# Fitting an antibody Fv to a polar, loop-rich site on a mite enzyme

This site on 6-pyruvoyl tetrahydrobiopterin synthase from Astigmata is mostly loops, rich in amides and charged side chains. Water already suits such groups, so a binder has to repay the cost of burying them.

Target sequence: MSTIKPLIYLTRIEKFSSAHRLFNQHYNDERKNVDTFGKCTNIHGHNYTLEVTIKGPVNERTGMVMNIVDLKKIIEDNVLNLLDHKYIDKDVEYFFDNGQSPVISTSENICIFIWQQIVKHLPNTVKLHCIKLHETDKNKVKYYGESV

Starting Fv: VH: QVQLQQSDAELVKPGASVKISCKASGYTFTEFAIHWAKQKPEQGLEWIGYIRPDRDKTKYNEKFKGKATLTADKSSSTAYMQLNSLTSEDSAVYFCKRNGGGHWGQGTTLTVSS VL: DIQMTQSPASLSVSVGETVTITCRASENIIYNVAWYQQKQGKSPQLLVYAASALQDGVPSRFSGSGSGTQYSLKINSLQSEDFGSYYCQHEYKSPSTFGGGTRLEIK

In silico complex, binder last:
């Protein structure tokens, strides 16, 4: 009989507060930034809610997919310490100068950044399933690590 | 209009040092990094590094650590690159470039000749 | 370091033809590609950023495309002023590297 293991989805929720603005440094016409981003071209802040979902089998010895204390530490060290109480566009290298091109600090790009920060620190016994980022109680973004 | 004006061409002898300037205008200098690149005749471009004027923070291509030193003067909106211990391998055109917007300086030709 | 392999190294083509230049990255660079045109004795001029975004003032006959590790610059209906060298550059992480260049000569 082959071993059948339940696949469990585990979500850790964290919160952080950051300041940012939306600005495309490639636009040479200042009006184009205002036309594209409106008031978001000015510095402003959000209280983000971050949901990190991993998936994997239950470990026979521990009864866990992953120790939640370890997941908490991964998120704190690699995401919260970089973003919380930061001006993202100045304090976070990924958004100021990622190579030689600034990345606009949209919720979409912050979500992708968080995925990249977490996926490389997870043990190989689990998979990163989804990053969901709430910018407000009405606006959220999800990323499954997929490409078109 | 964004402009990056580089200093004039230099002819120097081996072992010397040179400091190339890049004066920025038409934008808020502290809001953008200044990158530097090297181009030898008939060859491609090499990234040297950048400086963030607002943080006085630098990052270098490992190949150029010890060769290049990047600085910025916020009061004059000018970035500088110093090249040390020059050899004929340092003869090239050097460009400054702002991150974003496609803004490059006109280039500074450095000739190292004995 | 991420390597950018650009091809072809040179092309000789006629005005009015369509040209495609490609760059292959040694790892996924997630659309972080810029394309430049450089005339002899001049500084590079940005054509495309973020793989497909056309820089202001660049003619619409230029377009960029690609994903993952494979990216292309296409020039439709080549004009005589389009001759020169073309470079790709990844802007994904340090060090930022350039492709080896493509010299475009008009027949």
């Amino acid at each position: 009989m082959s071993t059948i293991k339940p696949l469990i989805y585990l979500t850790r929720i964290e919160k952080f507060s950051s300041a940012h603005r939306l600005f495309n440094q490639h636009y040479n016409d200042e009006r184009k930034n205002v036309d594209t981003f409106g008031k978001c071209t000015n510095i402003h802040g959000h209280n983000y809610t971050l949901e990190v979902t991993i998936k994997g089998p239950v470990n026979e010895r521990t009864g866990m997919v992953m120790n939640i204390v370890d997941l908490k530490k991964i998120i704190e060290d690699n995401v919260l310490n970089l973003l919380d109480h930061k001006y993202i566009d100045k304090d976070v290298e990924y958004f100021f100068d990622n190579g030689q091109s600034p990345v606009i600090s949209t919720s979409e790009n912050i979500c992708i950044f968080i995925w990249q920060q977490i996926v490389k620190h997870l043990p190989n016994t689990v998979k990163l399933h989804c990053i969901k980022l709430h910018e407000t109680d009405k606006n959220k973004v999800k990323y499954y690590g997929e490409s078109v | 209009q964004v402009q990056l004006q580089q200093s004039d061409a230099e002819l120097v002898k081996p072992g010397a040092s040179v400091k190339i300037s890049c004066k920025a205008s038409g934008y808020t200098f502290t809001e953008f990094a200044i990158h530097w690149a090297k181009q030898k005749p008939e060859q491609g471009l090499e990234w040297i590094g950048y400086i963030r004027p607002d943080r006085d923070k630098t990052k270098y291509n490992e190949k150029f650590k010890g060769k290049a030193t990047l600085t910025a003067d916020k009061s004059s909106s000018t970035a500088y690159m110093q090249l040390n211990s020059l050899t004929s391998e340092d003869s090239a055109v050097y460009f400054c470039k702002r991150n974003g917007g496609g803004h490059w300086g006109q280039g500074t030709t450095l000739t190292v000749s004995s | 370091d991420i390597q950018m392999t650009q091809s072809p190294a040179s092309l000789s083509v006629s005005v009015g033809e369509t040209v495609t230049i490609t760059c292959r990255a040694s790892e996924n660079i997630i659309y972080n590609v810029a394309w430049y045109q450089q005339k002899q004795g001049k500084s590079p001029q940005l054509l495309v950023y973020a793989a497909s975004a056309l820089q202001d003032g660049v003619p619409s006959r230029f377009s960029g495309s690609g994903s993952g590790t494979q990216y292309s610059l296409k020039i439709n209906s080549l004009q005589s002023e389009d001759f020169g060298s073309y470079y790709c550059q990844h802007e994904y992480k340090s060090p930022s590297t350039f492709g080896g260049g493509t010299r475009l000569e008009i027949k």

H: and L: mark the binder's heavy and light chains, and residues without a prefix belong to the target. Numbering is sequential along each chain. Each step alters the template, meaning the best design so far. All structures and binding outcomes here are computed predictions, not measurements.

## Step 1: H:p.Ala33Leu + H:p.Arg52Ile + H:p.Asp54Gly + L:p.Tyr92Leu

Here's the takeaway for these changes: predicted binding deteriorates, so the starting Fv remains the template.

In CDR-H2, H:Ile52 still rests on Phe96 but lacks the arginine's hydrogen bond to the Lys90 backbone, and H:Gly54 gives up a salt bridge to Lys90. H:Leu33 loses the alanine's contact with Phe96, while L:92 stays peripheral. Neglecting Lys90 plausibly contributes.

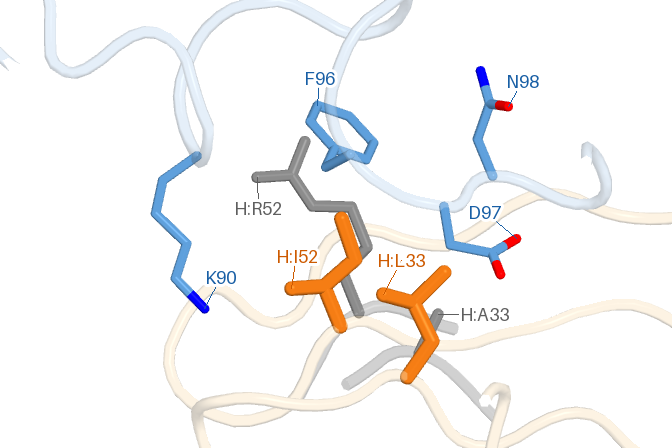
H:p.Arg52Ile and H:p.Ala33Leu, with old side chains gray and new ones orange, beside target Lys90, Phe96, Asp97 and Asn98 in blue. Here and below, any dashes link polar atoms that lie close in one sampled model; the discussion ignores those that don't recur across predictions.

## Step 2: H:p.Thr30Asp + L:p.Ser94His

With this pair, predicted binding improves over the template, and both changes carry forward.

In CDR-L3, L:Ser94 only grazes Gly99, whereas the larger histidine lies against it and hydrogen-bonds to Glu93. H:His35 also gains a bond to Asp97. H:30 merely brushes Lys90 either way, so the histidine is the likelier contributor, though it is not tested alone.

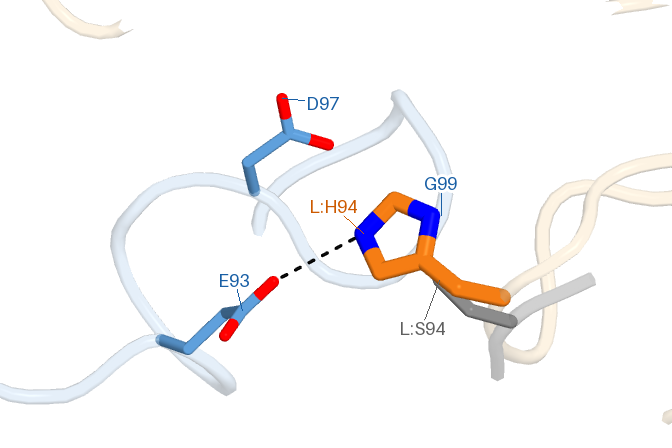
L:p.Ser94His beside target Glu93, Asp97 and Gly99.

## Step 3: H:p.Gly100Gln + H:p.Gly101Leu + L:p.Asp56Gln

Once this variant is considered, binding is expected to fall far below the template's.

The backbone of H:Gly101 in CDR-H3 hydrogen-bonds to Gln25, His26 and Asn28, while leucine simply leans on His26. Neutral L:Gln56 loses the CDR-L2 salt bridge to Lys32. New contacts from H:Gln100 to Asp97, Gly99 and Gln100 apparently cannot compensate.

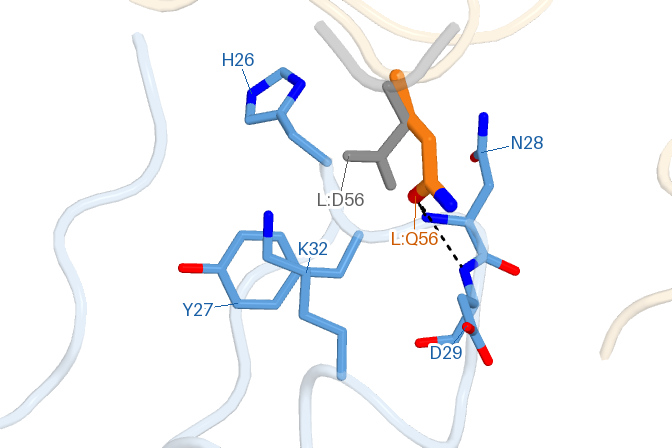
L:p.Asp56Gln near target His26, Asn28 and Lys32.

## Step 4: H:p.Asp30Val + H:p.Ala33Val + H:p.Lys59Asp + H:p.His103Tyr

The takeaway here is a large drop in predicted binding.

H:Val30 makes no lasting contact, and H:Val33 adds packing against Asn98. However, H:Tyr103 loses the histidine's hydrogen bond to Asn28, and H:His35 lets go of Asp97 and Gln100. H:Asp59 also puts an acid where lysine lay near Glu93, probably a poor electrostatic match.

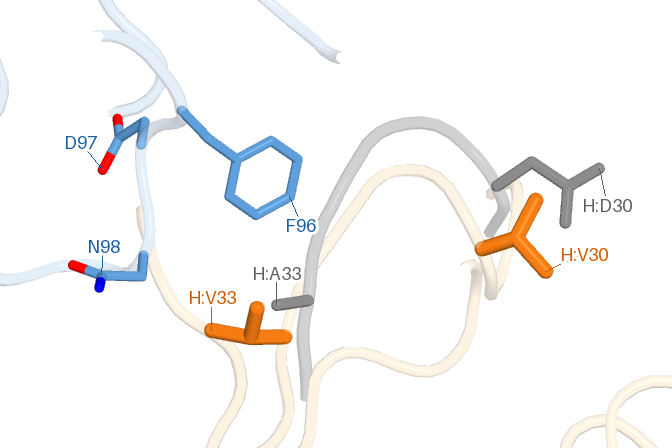
H:p.Ala33Val and H:p.Asp30Val with target Phe96, Asp97 and Asn98.

## Step 5: H:p.Glu31Ile + L:p.Tyr49Thr + L:p.Asp56Glu

For this trio, predicted binding deteriorates sharply versus the template.

In the template, H:Glu31 pairs with Arg21, framework L:Tyr49 bonds to Asn24 and lies against His26, and L:Asp56 pairs with Lys32. The variant cannot be placed reliably on the target, so there are no new contacts to explain the loss.

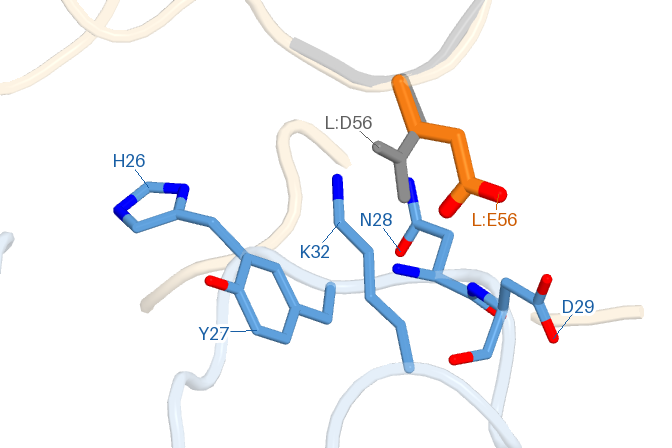
L:p.Asp56Glu, laid onto the template's pose, near target His26, Asn28 and Lys32.

## Step 6: H:p.His35Tyr + H:p.Lys97Ile + L:p.Asp56Glu

With these changes in place, binding is expected to decrease greatly.

H:Tyr35 still engages Asp97 and Gln100, but nonpolar H:Ile97 cannot replace the lysine's hydrogen bond to Gln100. L:Glu56 keeps the Lys32 salt bridge while losing the bond to the Asn28 backbone. H:Gly101 also loses its backbone bonds, suggesting that CDR-H3 shifts.

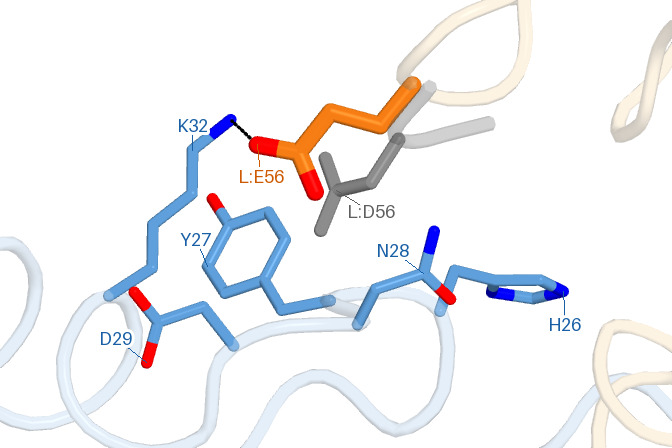
L:p.Asp56Glu with target His26, Asn28 and Lys32.

## Step 7: H:p.Thr58Ala + H:p.Arg98Phe

Here's the takeaway for this pair: modelled binding weakens.

H:58 has no stable target contact before or after. In CDR-H3, H:Phe98 settles against Gln25, which the arginine only skims. Meanwhile H:Gly101 loses its bonds to Gln25 and His26, and H:His35 comes off Gln100, which may outweigh the new packing.

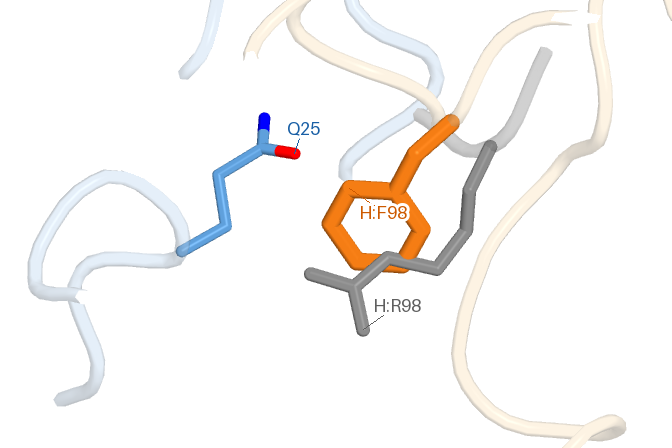
H:p.Arg98Phe beside target Gln25.

## Step 8: H:p.Gly101Asn + L:p.Gln55Val

For these two changes, predicted binding deteriorates versus the template.

Like leucine earlier, H:Asn101 trades the glycine's backbone hydrogen bonds for packing against His26. In CDR-L2, L:Val55 has no amide to bond with the His26 backbone. Both remove polar partners from the same target loop, a likely cost.

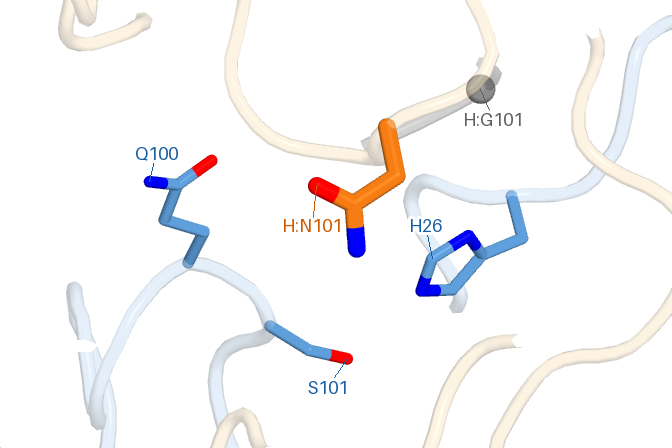
H:p.Gly101Asn near target His26, Gln100 and Ser101, with the old binder laid onto the new pose.

## Step 9: H:p.His35Ser + H:p.Asn99Thr

Once both changes are made, binding is expected to decrease, leaving the step 2 design as the template.

H:Ser35 in CDR-H1 seems too short to reach Asp97 and Gln100 as histidine does. H:Thr99 loses the asparagine's bond to the Phe96 backbone and only brushes Gln25. H:Tyr50 switches from Glu93 to Asp97, apparently without making up the difference.

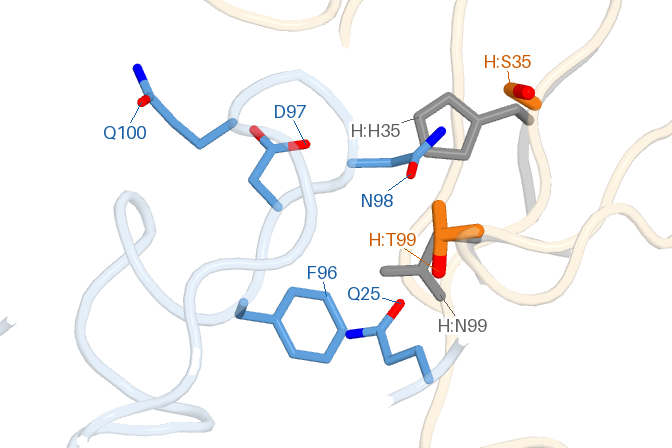
H:p.Asn99Thr and H:p.His35Ser with target Gln25, Phe96, Asp97 and Gln100.

## Step 10: H:p.Asp30Thr + H:p.Tyr50Asn + L:p.Glu91Gln

The takeaway for this set is that predicted binding improves, and it becomes the template.

In CDR-H2, H:Asn50 hydrogen-bonds to Asp97, whereas tyrosine bonds to Glu93. L:Gln91 keeps the glutamate's packing against Gln100 and Ser101 but loses its Ser101 hydrogen bond. H:30 reverts to threonine, without lasting contact. Shedding negative charge may suit this acidic part of the target, but no change is isolated.

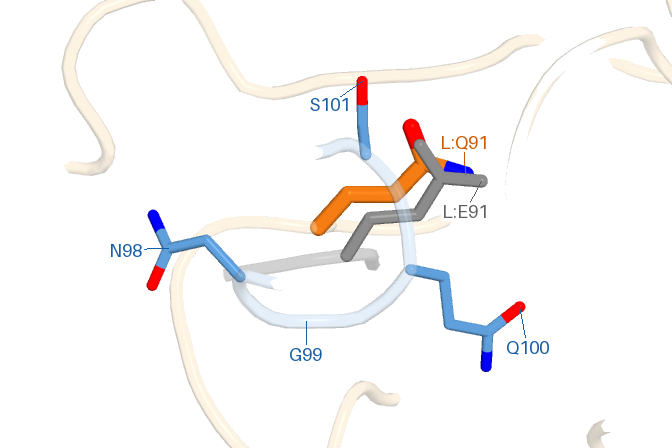
L:p.Glu91Gln beside target Asn98, Gly99, Gln100 and Ser101.

## Step 11: H:p.Thr58Ala + H:p.Asn99Thr + L:p.Ser96Gly

With this combination, predicted binding holds steady, and the template is retained.

H:Asn99 bonds to Gln25 and the Phe96 backbone, while threonine instead nestles against Gln100 and Pro102. L:Gly96 gives up only glancing contacts, and H:Ala58 stays off the target. The new packing may roughly offset the lost hydrogen bonds.

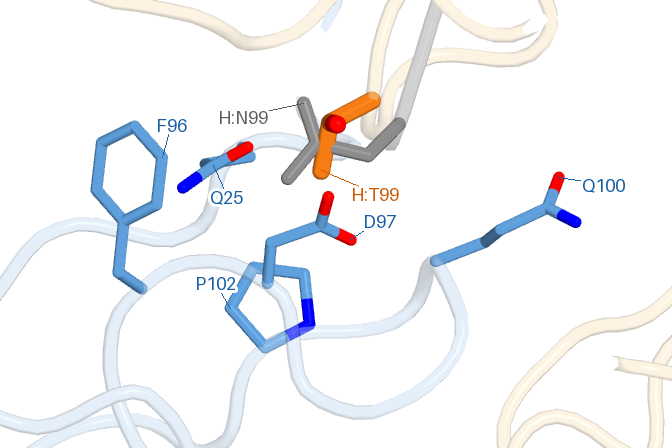
H:p.Asn99Thr among target Gln25, Phe96, Gln100 and Pro102.

## Step 12: H:p.Arg98Ser + H:p.Gly101Ala

Once this variant is considered, binding is expected to stay level, so neither change is kept.

H:Ser98 loses the arginine's bond to the Gln25 backbone, and H:Ala101 loses the glycine's bonds to Gln25 and His26. New bonds from H:Asn99 to Gln25 and L:Ser96 to Gly99 may compensate. The glycine's bonds thus look dispensable here.

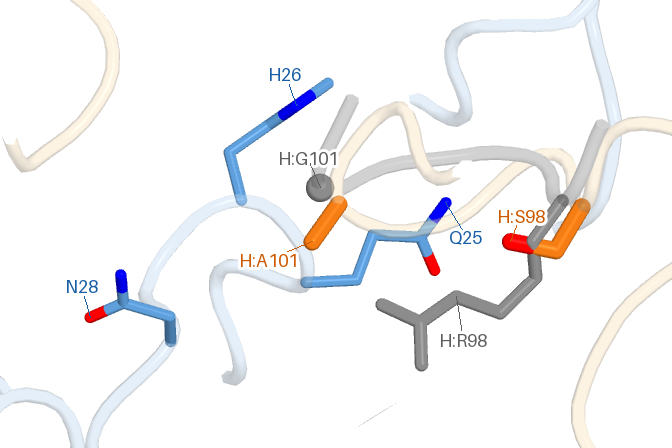
H:p.Gly101Ala and H:p.Arg98Ser near target Gln25, His26 and Asn28.

## Step 13: H:p.Thr58Ala + H:p.Arg98Phe + H:p.Asn99Thr + L:p.Ser96Gly

Here's the takeaway for these four: predicted binding improves, and all enter the template.

H:Phe98 replaces a hydrogen bond to Gln25 with packing. H:Thr99 now bonds to Gln25, Asp97 and the Gln100 backbone while touching Pro102. H:Phe32 gains contact with Phe23 and Pro102, and H:Trp47 bonds to Gln100. H:Ala58 and L:Gly96 make little or no contact.

Only H:p.Arg98Phe separates this variant from step 11, so it earns the credit in this background. Yet it belongs to a losing pair in step 7, which suggests that the ring's value depends on its neighbours.

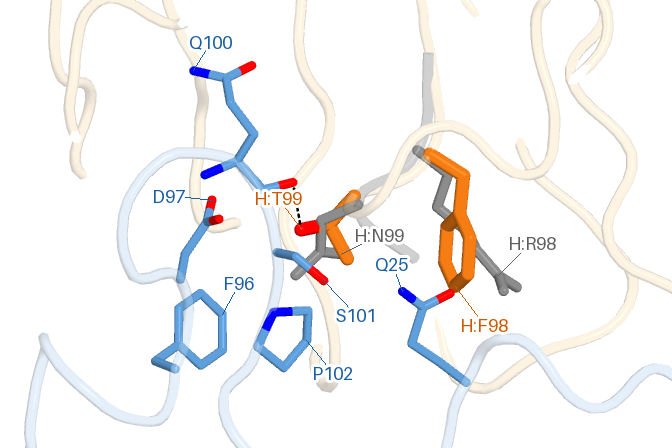
H:p.Asn99Thr and H:p.Arg98Phe with target Gln25, Asp97, Gln100 and Pro102.

## Step 14: L:p.Tyr92Leu + L:p.Gly96Glu

For this CDR-L3 pair, predicted binding deteriorates steeply versus the template.

L:92 remains marginal. L:Glu96 reaches Gly99 but brings its negative charge close to Asp97, while Gln100 loses its packing with H:His35 and its bond to H:Trp47. Repulsion and crowding are plausible causes, since small, neutral serine and glycine both fit here.

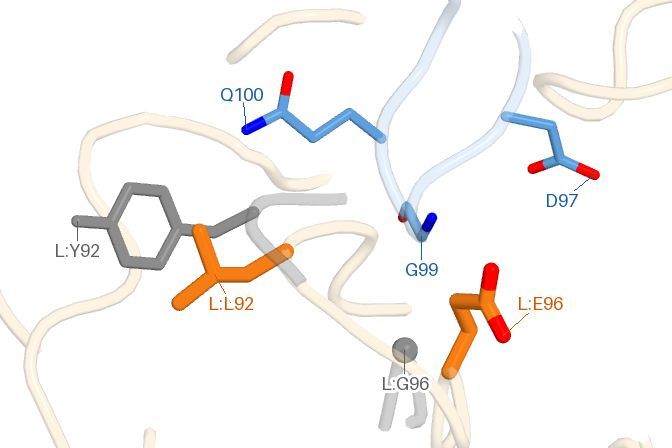
L:p.Gly96Glu and L:p.Tyr92Leu beside target Asp97, Gly99 and Gln100.

## Step 15: H:p.Arg55Ser + L:p.Gln91Asn + L:p.Tyr92Phe

With these substitutions made, binding is expected to decrease relative to the template.

L:Asn91 adds a hydrogen bond to Ser101, and the L:Phe92 backbone bonds to Asn98. H:Ser55, however, abandons the CDR-H2 salt bridge to Asp91, which probably matters more than those gains.

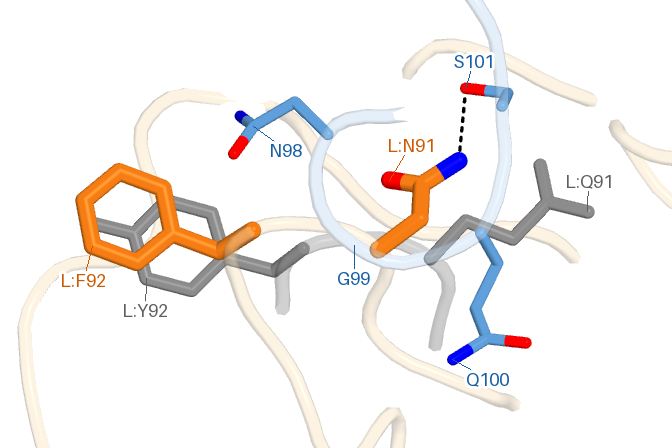
L:p.Gln91Asn and L:p.Tyr92Phe near target Asn98, Gln100 and Ser101.

## Step 16: H:p.Glu31Asp + H:p.Phe32Tyr + H:p.Phe98Leu

The takeaway here is that predicted binding holds steady, so the template stands.

In CDR-H1, the shorter H:Asp31 pairs with Lys90 instead of Arg21, and H:Tyr32 keeps Gln25 and Pro102 but loses Phe23. H:Leu98 only skims Gln25. The contacts do not explain why this reduced packing costs so little.

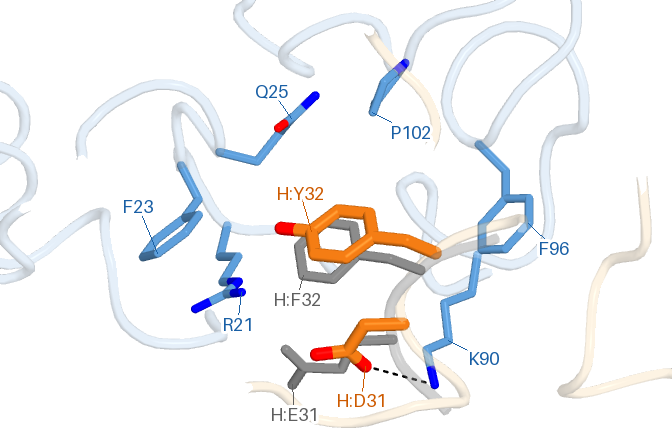
H:p.Phe32Tyr and H:p.Glu31Asp with target Arg21, Phe23, Gln25, Lys90 and Pro102.

## The resulting design and the target's preferences

The best design comes from step 13. It has a confidently modelled interface and is predicted to bind far better than the starting Fv. It carries H:p.Tyr50Asn + H:p.Thr58Ala + H:p.Arg98Phe + H:p.Asn99Thr + L:p.Glu91Gln + L:p.Ser94His + L:p.Ser96Gly.

Final Fv: VH: QVQLQQSDAELVKPGASVKISCKASGYTFTEFAIHWAKQKPEQGLEWIGNIRPDRDKAKYNEKFKGKATLTADKSSSTAYMQLNSLTSEDSAVYFCKFTGGGHWGQGTTLTVSS VL: DIQMTQSPASLSVSVGETVTITCRASENIIYNVAWYQQKQGKSPQLLVYAASALQDGVPSRFSGSGSGTQYSLKINSLQSEDFGSYYCQHQYKHPGTFGGGTRLEIK

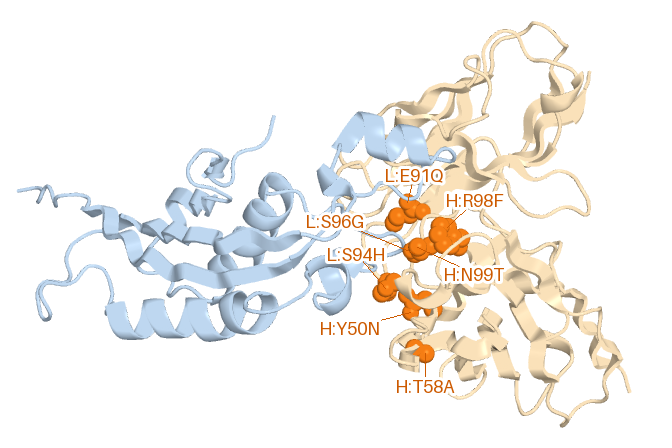
The whole final complex, with the target pale blue, the binder pale orange and side chains that differ from the start as orange spheres.

The predictions favor complementary charges: H:Arg52, H:Arg55 and H:Lys59 facing Asp91 and Glu93, an acid at H:31 for Arg21 or Lys90, and L:Asp56 for Lys32. Along the loop from Asp97 to Gln100, they favor largely neutral hydrogen-bonding partners, namely H:His35, H:Trp47, H:Asn50, H:Thr99, L:Gln89 and L:His94.

The stretch from Phe23 to His26 suits aromatic rings at H:32 and L:49, plus the amide of L:Gln55. Phenylalanine at H:98 helps in suitable surroundings, and H:101 and L:96 are best kept small.

Because the changes come in groups, the warnings are inferences. The predictions disfavor an acid beside Asp97, larger side chains at H:101, and stripping away the polar partners of Lys90, Asp91 and Gln100.